Substitutions in an antibody Fv against a Nitrospinota rubrerythrin domain

The starting design was an antibody Fv that sat across a helical, highly charged face of a rubrerythrin diiron-binding domain-containing protein from Nitrospinota. All structures and binding changes here came from computational prediction, and none was measured at the bench.

Target sequence: METNKETRATIQSRLDVLRKGIISEENSVNYYQTLIDKTSEDSEANIGMRRMYTDLMSEEKKHVERFQELIAKWEQKLKEL

Starting Fv: VH: QVQLQESGPGLVKPSETLSLTCTVSGFSITSYWWHWVRQAPGKGLEWLGVIGSRGNTYYNTPFTSRLTISVDTSKNQFSLKLSSVTAADTAVYYCARPSFTYPSHWGQGTLVTVSS VL: EIVLTQSPDFQSVTPKEKVTITCRASQSVGDDLHWYQQKPDQSPKLLIKHASTLLSGIPSRFSGSGSGTDFTLTINSLEAEDAATYYCQQSVIIPGTFGQGTKLEIK

Computed backbone of the complex, before any changes:
């Protein structure tokens, strides 16, 4: 028994959310990149801060990746209707 | 089915501009990041650059003065221009669909030879 | 720039045996290390992302491990179709550099 069948309208709604969400995730990546760019490597404290920003940016990049995968999935399903 | 296809002249003269286009089917190019990678004959892979979903570009350091990556959303295409080419630029050029910073799906590749 | 050094450059391998390829980064890349397979006259193909995540459709005999600077690609029981050149690539900083490649051939 199939439940939650998708229509063109429900698929478009998912894509609308995902396309807005990916912009927010990309903004977070750019924010951490900016923090890295503004933090020189001239002290142990700064080296530590750059590492922290890089780690946080890496996680945000994985979020962007997940959004891209979901967008691709739902774009394909839309073509199949 | 092929989702990425490189196209352009296979032969370019030294000092001229190498120009390639990647045609994307099945996906809108505005939601993804798009890479160019090349491979000289018998050599390894060399990352050239990427264009992001909002048109921002990042280029590998040796190419920052010669490389331009652009997008044409009306044709669902993105393009590479490499100016002032030499024989060292002879390679197979690949376009690739993203993840954010690494290529995940690749085109077939197109050989560009730089020769008089 | 982060330099990735693969080992070995070349290996001749007997079918059904276990194959191990290493990639060493000149500085930490966390888990932002990816493995590609390139067969002759073909485009590279992503096998493993983020050090250990196997992509859908890739045979389970492939696995990846490691973090920081030392990474390993393992082919648990080599098949003839696995003859190819394998590349690692880091994505923690631009430029997203590739290792020099490891070519596997079948004995």
């Amino acid at each position: 028994m199939e439940t939650n069948k998708e229509t063109r309208a429900t698929i478009q709604s998912r894509l609308d959310v995902l396309r807005k969400g990916i912009i927010s995730e990309e903004n977070s990546v750019n924010y951490y990149q900016t923090l890295i760019d503004k933090t020189s490597e001239d002290s142990e404290a700064n080296i530590g801060m750059r590492r922290m920003y890089t780690d946080l940016m890496s996680e945000e990049k994985k979020h962007v990746e997940r959004f891209q995968e979901l967008i691709a999935k739902w774009e394909q399903k839309l073509k199949e209707l | 089915q092929v989702q990425l296809q490189e196209s352009g002249p296979g032969l370019v003269k030294p000092s001229e501009t190498l120009s390639l286009t990647c045609t994307v089917s099945g996906f809108s190019i505005t939601s993804y990041w798009w890479h160019w990678v090349r491979q000289a004959p018998g050599k390894g892979l060399e990352w050239l650059g990427v264009i992001g979903s909002r048109g921002n570009t990042y280029y590998n350091t040796p190419f920052t003065s010669r490389l331009t990556i652009s997008v044409d959303t009306s044709k669902n295409q993105f393009s590479l221009k490499l100016s002032s080419v030499t024989a060292a630029d002879t390679a197979v050029y690949y376009c690739a669909r993203p993840s954010f910073t690494y290529p995940s799906h690749w085109g077939q590749g197109t050989l560009v030879t730089v020769s008089s | 720039e982060i330099v990735l050094t693969q080992s070995p450059d070349f290996q001749s391998v007997t079918p059904k045996e276990k194959v191990t390829i290493t990639c060493r980064a000149s500085q930490s890349v966390g888990d932002d290390l990816h493995w590609y397979q390139q067969k002759p006259d073909q485009s590279p193909k992503l096998l493993i992302k983020h050090a250990s995540t196997l992509l859908s459709g890739i045979p389970s005999r492939f696995s990846g491990s490691g973090s920081g600077t030392d990474f390993t690609l393992t082919i648990n029981s080599l098949e003839a179709e696995d003859a190819a050149t394998y590349y690692c690539q880091q994505s923690v900083i631009i430029p997203g550099t590739f290792g020099q490649g490891t070519k596997l051939e079948i004995k």

Binder residues are marked HC (heavy chain) or LC (light chain) and numbered sequentially along each chain, not by an antibody scheme. Residues without a chain label belong to the target.

HC Trp33, HC Ser53 and HC Arg54 converged on target Glu26, HC Tyr32 reached Gln68, Ala72 and Glu75, and HC Phe100 lay against Val29, Lys61 and Val64. LC Asp31 formed a salt bridge with Lys62, LC Lys49 paired with Glu65 and Glu69, and LC His50 hydrogen-bonded to Glu65.

The first mutant, HC Tyr32Leu + HC Phe100Asp, had lower predicted affinity than the starting sequence, which remained the parent. It could not be placed reliably on the target, so its contacts are unknown. Leucine cannot make the tyrosine's hydrogen bonds to Glu75 and the Ala72 backbone, and aspartate plausibly suits the Val29 and Val64 patch poorly.

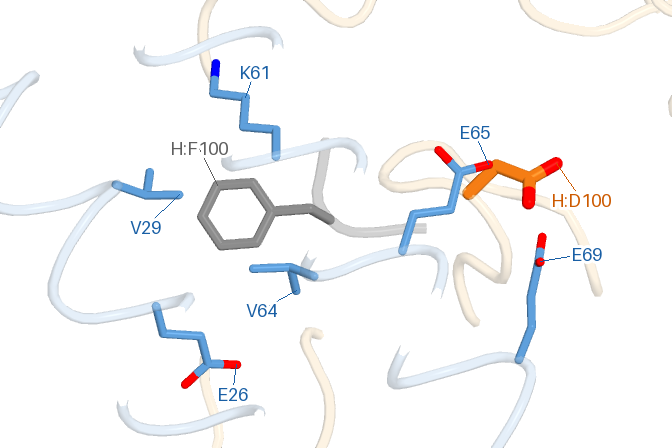
HC Phe100Asp laid onto the parent's pose near target Val29, Lys61 and Val64, with the old side chain gray, the new one orange and target residues blue. The close-ups each come from a single predicted structure, whose polar contacts are dashed; the text follows the consensus of the predictions, so the two can differ.

HC Gly52Leu + LC Ile93Gly raised predicted affinity and became the parent sequence. Neither original residue had held a steady contact. The leucine in CDR-H2 now grazed Glu26 and Asn30, while the glycine backbone in CDR-L3 hydrogen-bonded to Lys61, perhaps because a more flexible loop could turn toward the lysine. HC Trp33 also gained Val64, and new hydrogen bonds linked the HC Ser53 backbone to Glu26 and HC Asn56 to Asn30, although HC Phe100 left Val29 and Val64.

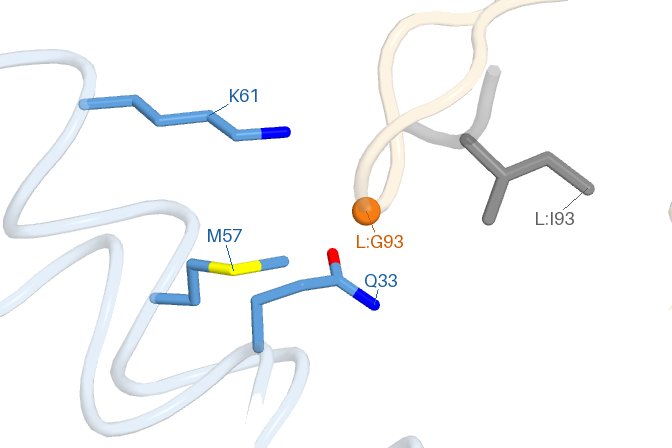
LC Ile93Gly with target Gln33, Met57 and Lys61.

With HC Phe100Arg + LC Val92Leu, predicted affinity was lower than in the new parent. Arginine rested against Glu65, which phenylalanine had only brushed, but formed no salt bridge. Leucine kept valine's contact with Thr54 and added a backbone hydrogen bond to Lys61. These apparent gains do not explain the decline.

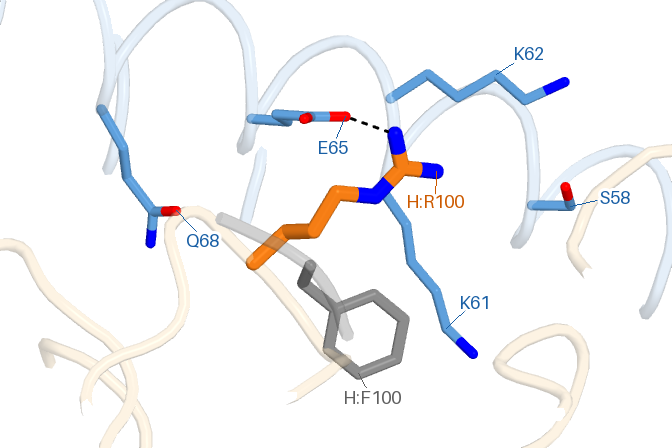
HC Phe100Arg near target Lys61, Glu65 and Gln68.

HC Leu52Asn + LC His50Asp lowered predicted affinity. Asparagine settled against Glu26, but the hydrogen bonds recently gained by HC Ser53 and HC Asn56 disappeared. Histidine had leaned on Lys62 and bonded to Glu65, whereas aspartate held neither. A short acidic side chain is probably a poor neighbor for that glutamate.

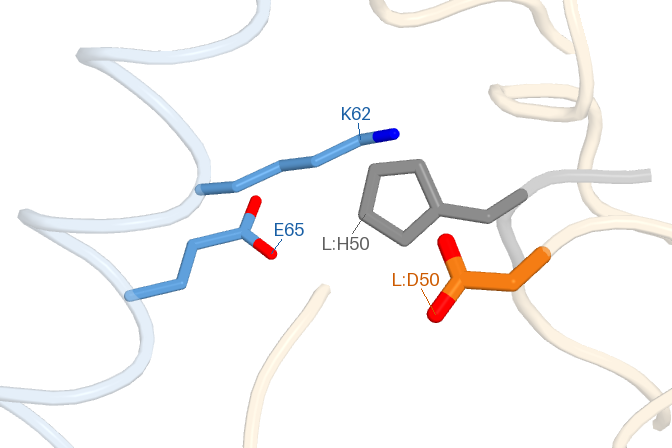
LC His50Asp beside target Lys62 and Glu65.

LC Gln27Asn + LC Ile94Asn gave much higher predicted affinity, and both substitutions were carried into the parent sequence. LC position 27 had no stable contact before or after. At LC position 94, isoleucine had simply rested against Lys61, while asparagine hydrogen-bonded to both Lys61 and Gln33. An amide can donate and accept hydrogen bonds, making this the likelier source of the gain, though it was not tested alone. LC Val92 lost its contact with Thr54.

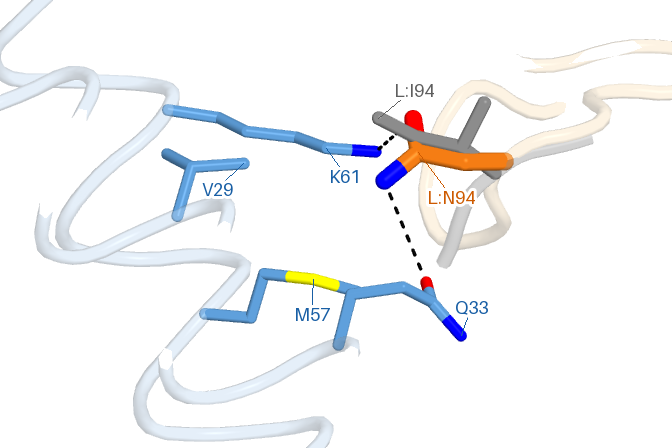
LC Ile94Asn among target Val29, Gln33, Met57 and Lys61.

For HC Trp33Tyr + HC Leu52Gly, predicted affinity was much lower. Tryptophan had spanned Glu26, Lys61 and Val64, but tyrosine retained only Glu26, including the hydrogen bond. Glycine gave up leucine's packing against that same glutamate, and CDR-H1 lost hydrogen bonds to Gln68, Ala72 and Lys79. Shrinking both side chains may have unsettled the heavy chain's fit.

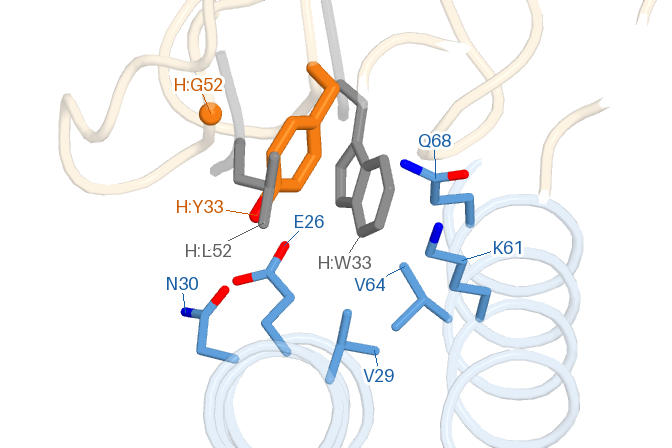
HC Trp33Tyr + HC Leu52Gly with target Glu26, Asn30, Lys61 and Val64.

HC Trp33Lys + LC Lys49Phe sharply lowered predicted affinity, and no dependable binding geometry emerged. Judging from the parent, lysine would lack the broad ring that covered Val64 and would bring positive charge near Lys61. Phenylalanine would remove the salt bridge between the LC framework and Glu69.

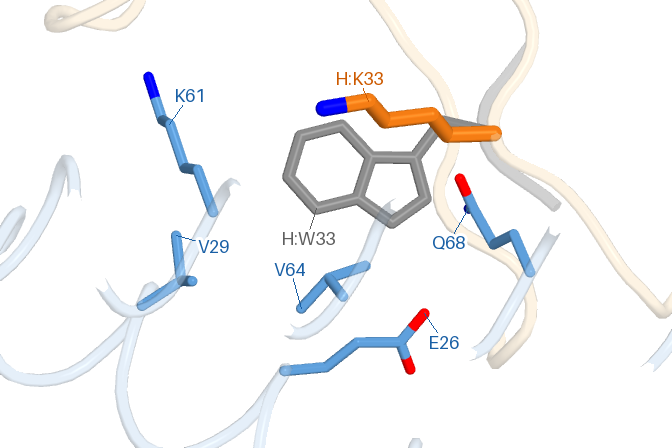
HC Trp33Lys near target Glu26, Lys61 and Val64.

The HC Trp33Tyr + LC Asn94Ile mutant also came out far lower in predicted affinity. Its placement was too uncertain to read contacts from. Both replaced residues had engaged Lys61, one by packing and the other by hydrogen bonding, so the pair may have weakened the hold of both chains on that lysine.

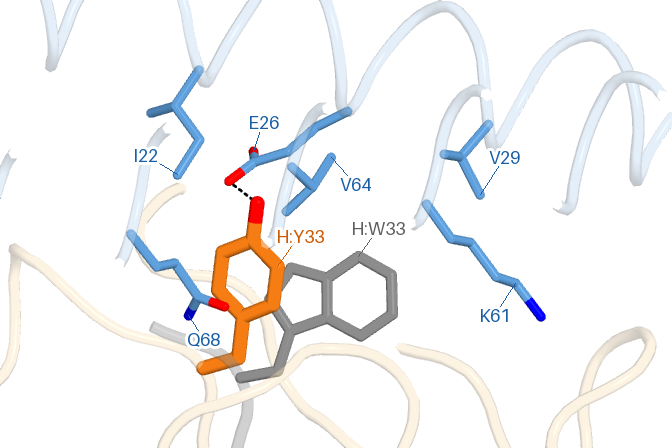
HC Trp33Tyr with target Glu26, Val29, Lys61 and Val64.

Combining HC Tyr32Phe + HC Trp33Tyr left predicted affinity much lower, conservative as both substitutions look. Phenylalanine stayed against Gln68 but lost Ile71 and, lacking a hydroxyl, the hydrogen bonds to Glu75 and the Ala72 backbone. The new tyrosine kept Glu26 and Val64 but not Lys61. Backbone bonds from HC Ser31 to Gln68 and HC Ser53 to Glu26 also went. Aromatic character alone was apparently not enough for this pair.

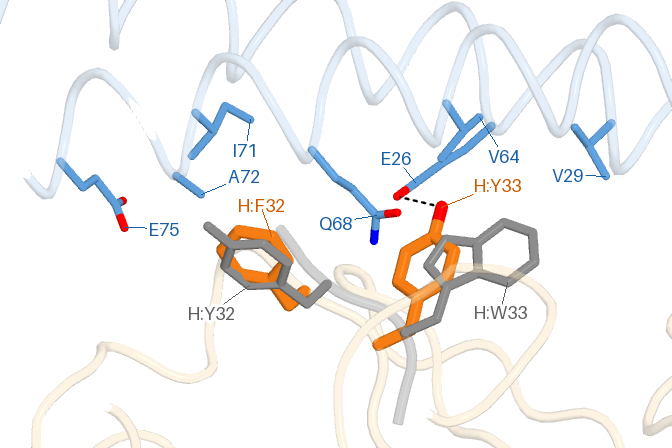
HC Tyr32Phe + HC Trp33Tyr facing target Glu26, Val64, Gln68, Ala72 and Glu75.

LC Asn94Ile + LC Pro95Ser reduced predicted affinity. Isoleucine traded the hydrogen bonds to Gln33 and Lys61 for nonpolar contact with Val29 and Met57. Neither proline nor serine steadily touched the target, though removing proline may have loosened the loop. The LC Asp32 salt bridge to Lys62 and the LC Val92 backbone bond to Lys61 were lost too.

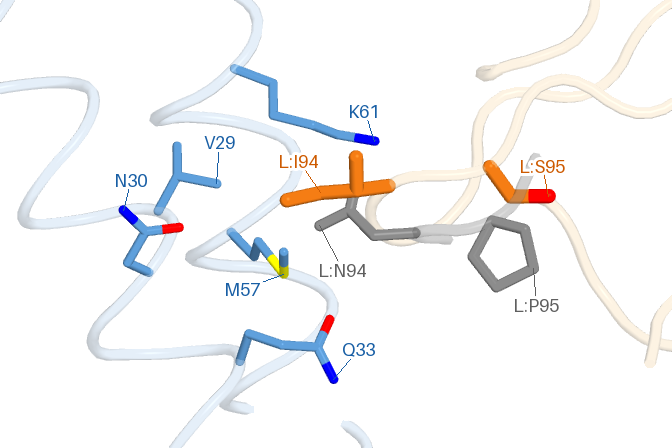
LC Asn94Ile + LC Pro95Ser beside target Val29, Gln33, Met57 and Lys61.

HC Gly26Leu + LC Asn94Leu fell below the parent in predicted affinity. HC position 26 kept its bond to Lys79, which ran through the backbone. The LC leucine lay against Lys61 without asparagine's hydrogen bonds, and extra packing by HC Tyr32 on Ala72 and HC Trp33 on Val29 did not compensate. This again suggests that LC position 94 favors an amide over a hydrocarbon.

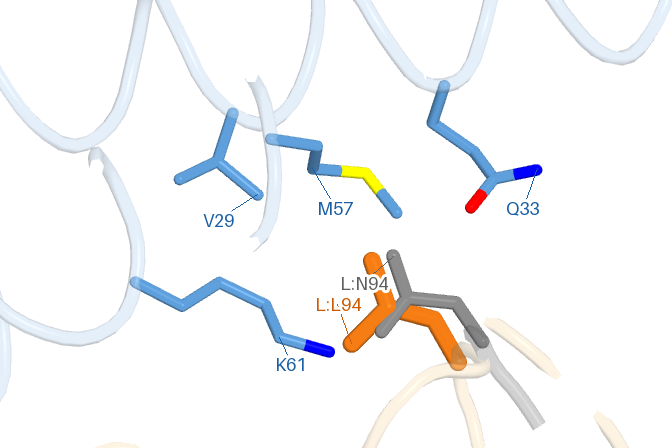
LC Asn94Leu with target Gln33, Met57 and Lys61.

In HC Tyr58His + HC Tyr102Asn, predicted affinity went down. Histidine reproduced tyrosine's hydrogen bond to Asn30 and its packing against Gln33, while asparagine lost only a glancing contact with Glu65. HC Trp33 even gained Val29, so the contacts offer no clear reason for the result.

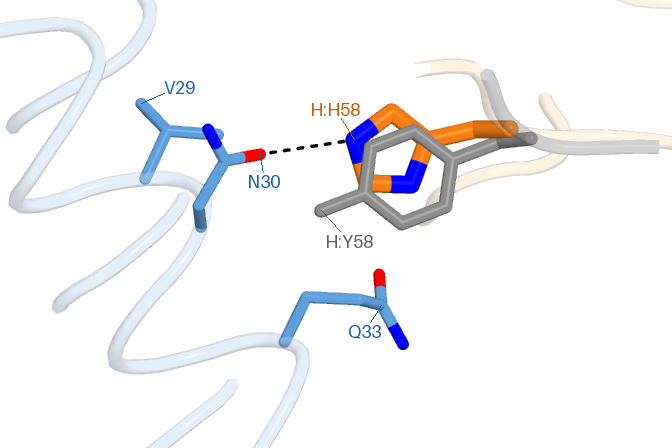
HC Tyr58His next to target Val29, Asn30 and Gln33.

HC Arg54Gly + HC Pro98Gly yielded lower predicted affinity. In this parent the arginine lay against Ile23, and its replacement instead made a backbone hydrogen bond to Glu26. The other glycine skimmed Gln68, where proline had made no lasting contact. HC Ser31 lost its bond to Gln68 and HC Tyr32 its bond to Ala72, possibly because the added glycines left the heavy chain's loops less firmly shaped.

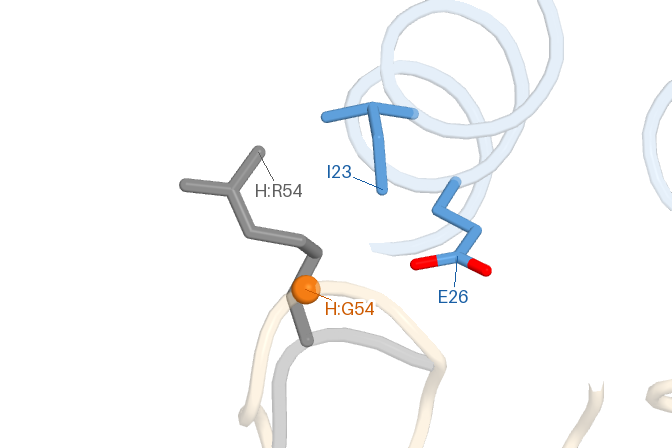
HC Arg54Gly with target Ile23 and Glu26.

With HC Tyr32Arg + HC Leu52His, predicted affinity dropped steeply. Arginine formed a salt bridge with Glu75 but abandoned tyrosine's contacts with Gln68, Ile71 and Ala72. Histidine kept leucine's contact with Glu26 and added a hydrogen bond. CDR-H3 gained contacts, while CDR-H1 lost its backbone bonds to Gln68 and Lys79 and HC Trp33 left Lys61. The new polar pairings seemingly could not make up for a less well seated CDR-H1.

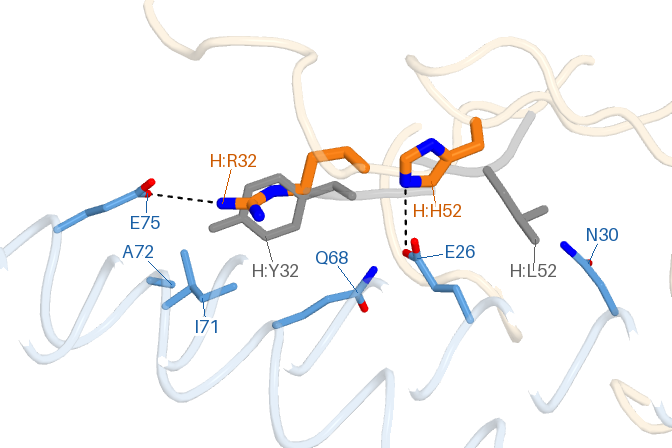
HC Tyr32Arg + HC Leu52His near target Glu26, Gln68, Ile71 and Glu75.

HC Ser31Thr + HC Ser53Arg produced far lower predicted affinity. Threonine lost serine's backbone bond to Gln68 and made only faint contact with Gln68, Ile71 and Glu75. Arginine replaced serine's hydrogen bonds to Glu26 with a salt bridge, lay along Ile23 and Glu26, and bonded to the Arg19 backbone. That looks favorable, so the contacts explain the size of the loss poorly, although the extra bulk may have disturbed a close fit.

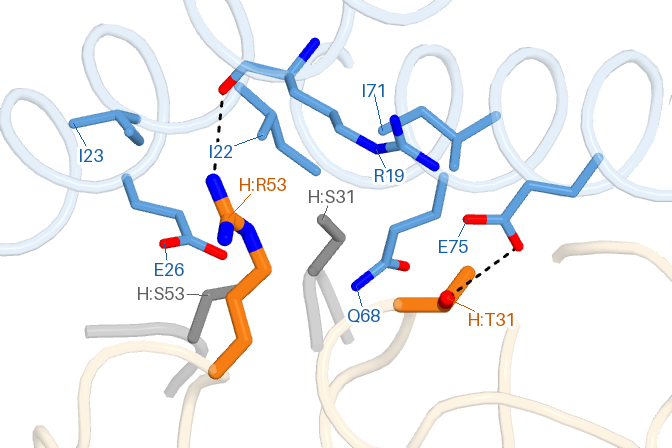
HC Ser31Thr + HC Ser53Arg with target Arg19, Ile23, Glu26, Gln68 and Ile71.

HC Ser53Pro + LC Gly93Glu had lower predicted affinity than the parent. Proline still touched Glu26 but, having neither a hydroxyl nor a backbone NH, lost serine's hydrogen bonds to it. Glutamate kept glycine's backbone bond to Lys61 without adding a salt bridge. HC Tyr32 gained packing against Ala72, and HC Ser31 lost its bond to Gln68. The missing hydrogen bonds are a plausible cause.

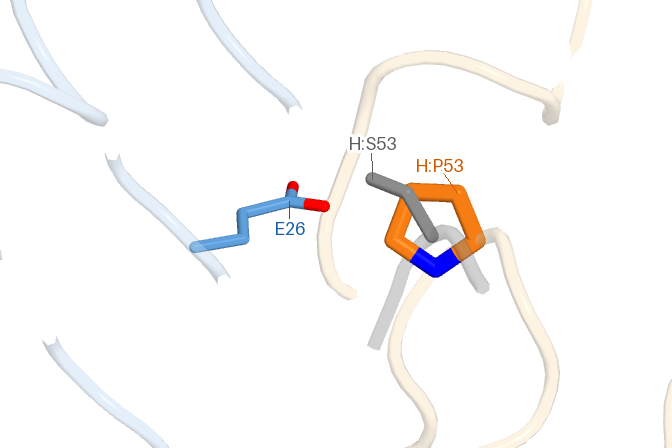
HC Ser53Pro beside target Glu26.

The best design overall was the starting Fv with HC Gly52Leu + LC Gln27Asn + LC Ile93Gly + LC Ile94Asn. Its predicted affinity was much higher than that of the start, and its interface was modelled with moderate confidence.

Final Fv: VH: QVQLQESGPGLVKPSETLSLTCTVSGFSITSYWWHWVRQAPGKGLEWLGVILSRGNTYYNTPFTSRLTISVDTSKNQFSLKLSSVTAADTAVYYCARPSFTYPSHWGQGTLVTVSS VL: EIVLTQSPDFQSVTPKEKVTITCRASNSVGDDLHWYQQKPDQSPKLLIKHASTLLSGIPSRFSGSGSGTDFTLTINSLEAEDAATYYCQQSVGNPGTFGQGTKLEIK

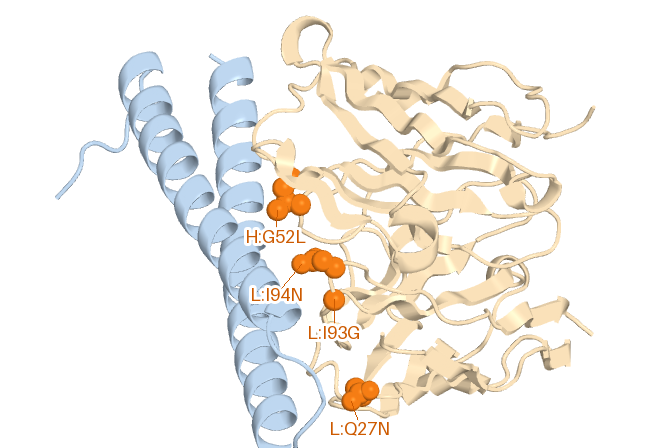
The whole final complex, with the target pale blue, the binder pale orange and side chains that differ from the start as orange spheres.

Because substitutions came in pairs, preferences at single positions are inferences. On the heavy chain, the predictions favor HC Tyr32, with its ring against Gln68 and Ile71 and hydrogen bonds to Ala72 and Glu75, and HC Trp33, which is broad enough to span Glu26, Lys61 and Val64. Around Glu26 they favor nonpolar packing from HC Leu52 and a small hydrogen-bond donor, HC Ser53.

On the light chain, they favor a CDR-L3 that offers its backbone to Lys61, with flexible LC Gly93 followed by the amide of LC Asn94, which also reaches Gln33. Complementary partners complete the site: LC Asp31 and LC Asp32 for Lys62, LC His50 for Glu65 and LC Lys49 for Glu69. The predictions argue against replacing HC Tyr32 or HC Trp33, even with other aromatics, against aliphatic residues at LC position 94, against arginine or proline at HC position 53, and against an acid facing Glu65. Although this face is highly charged, the mutants that gained a salt bridge while giving up existing hydrogen bonds had much lower predicted affinity.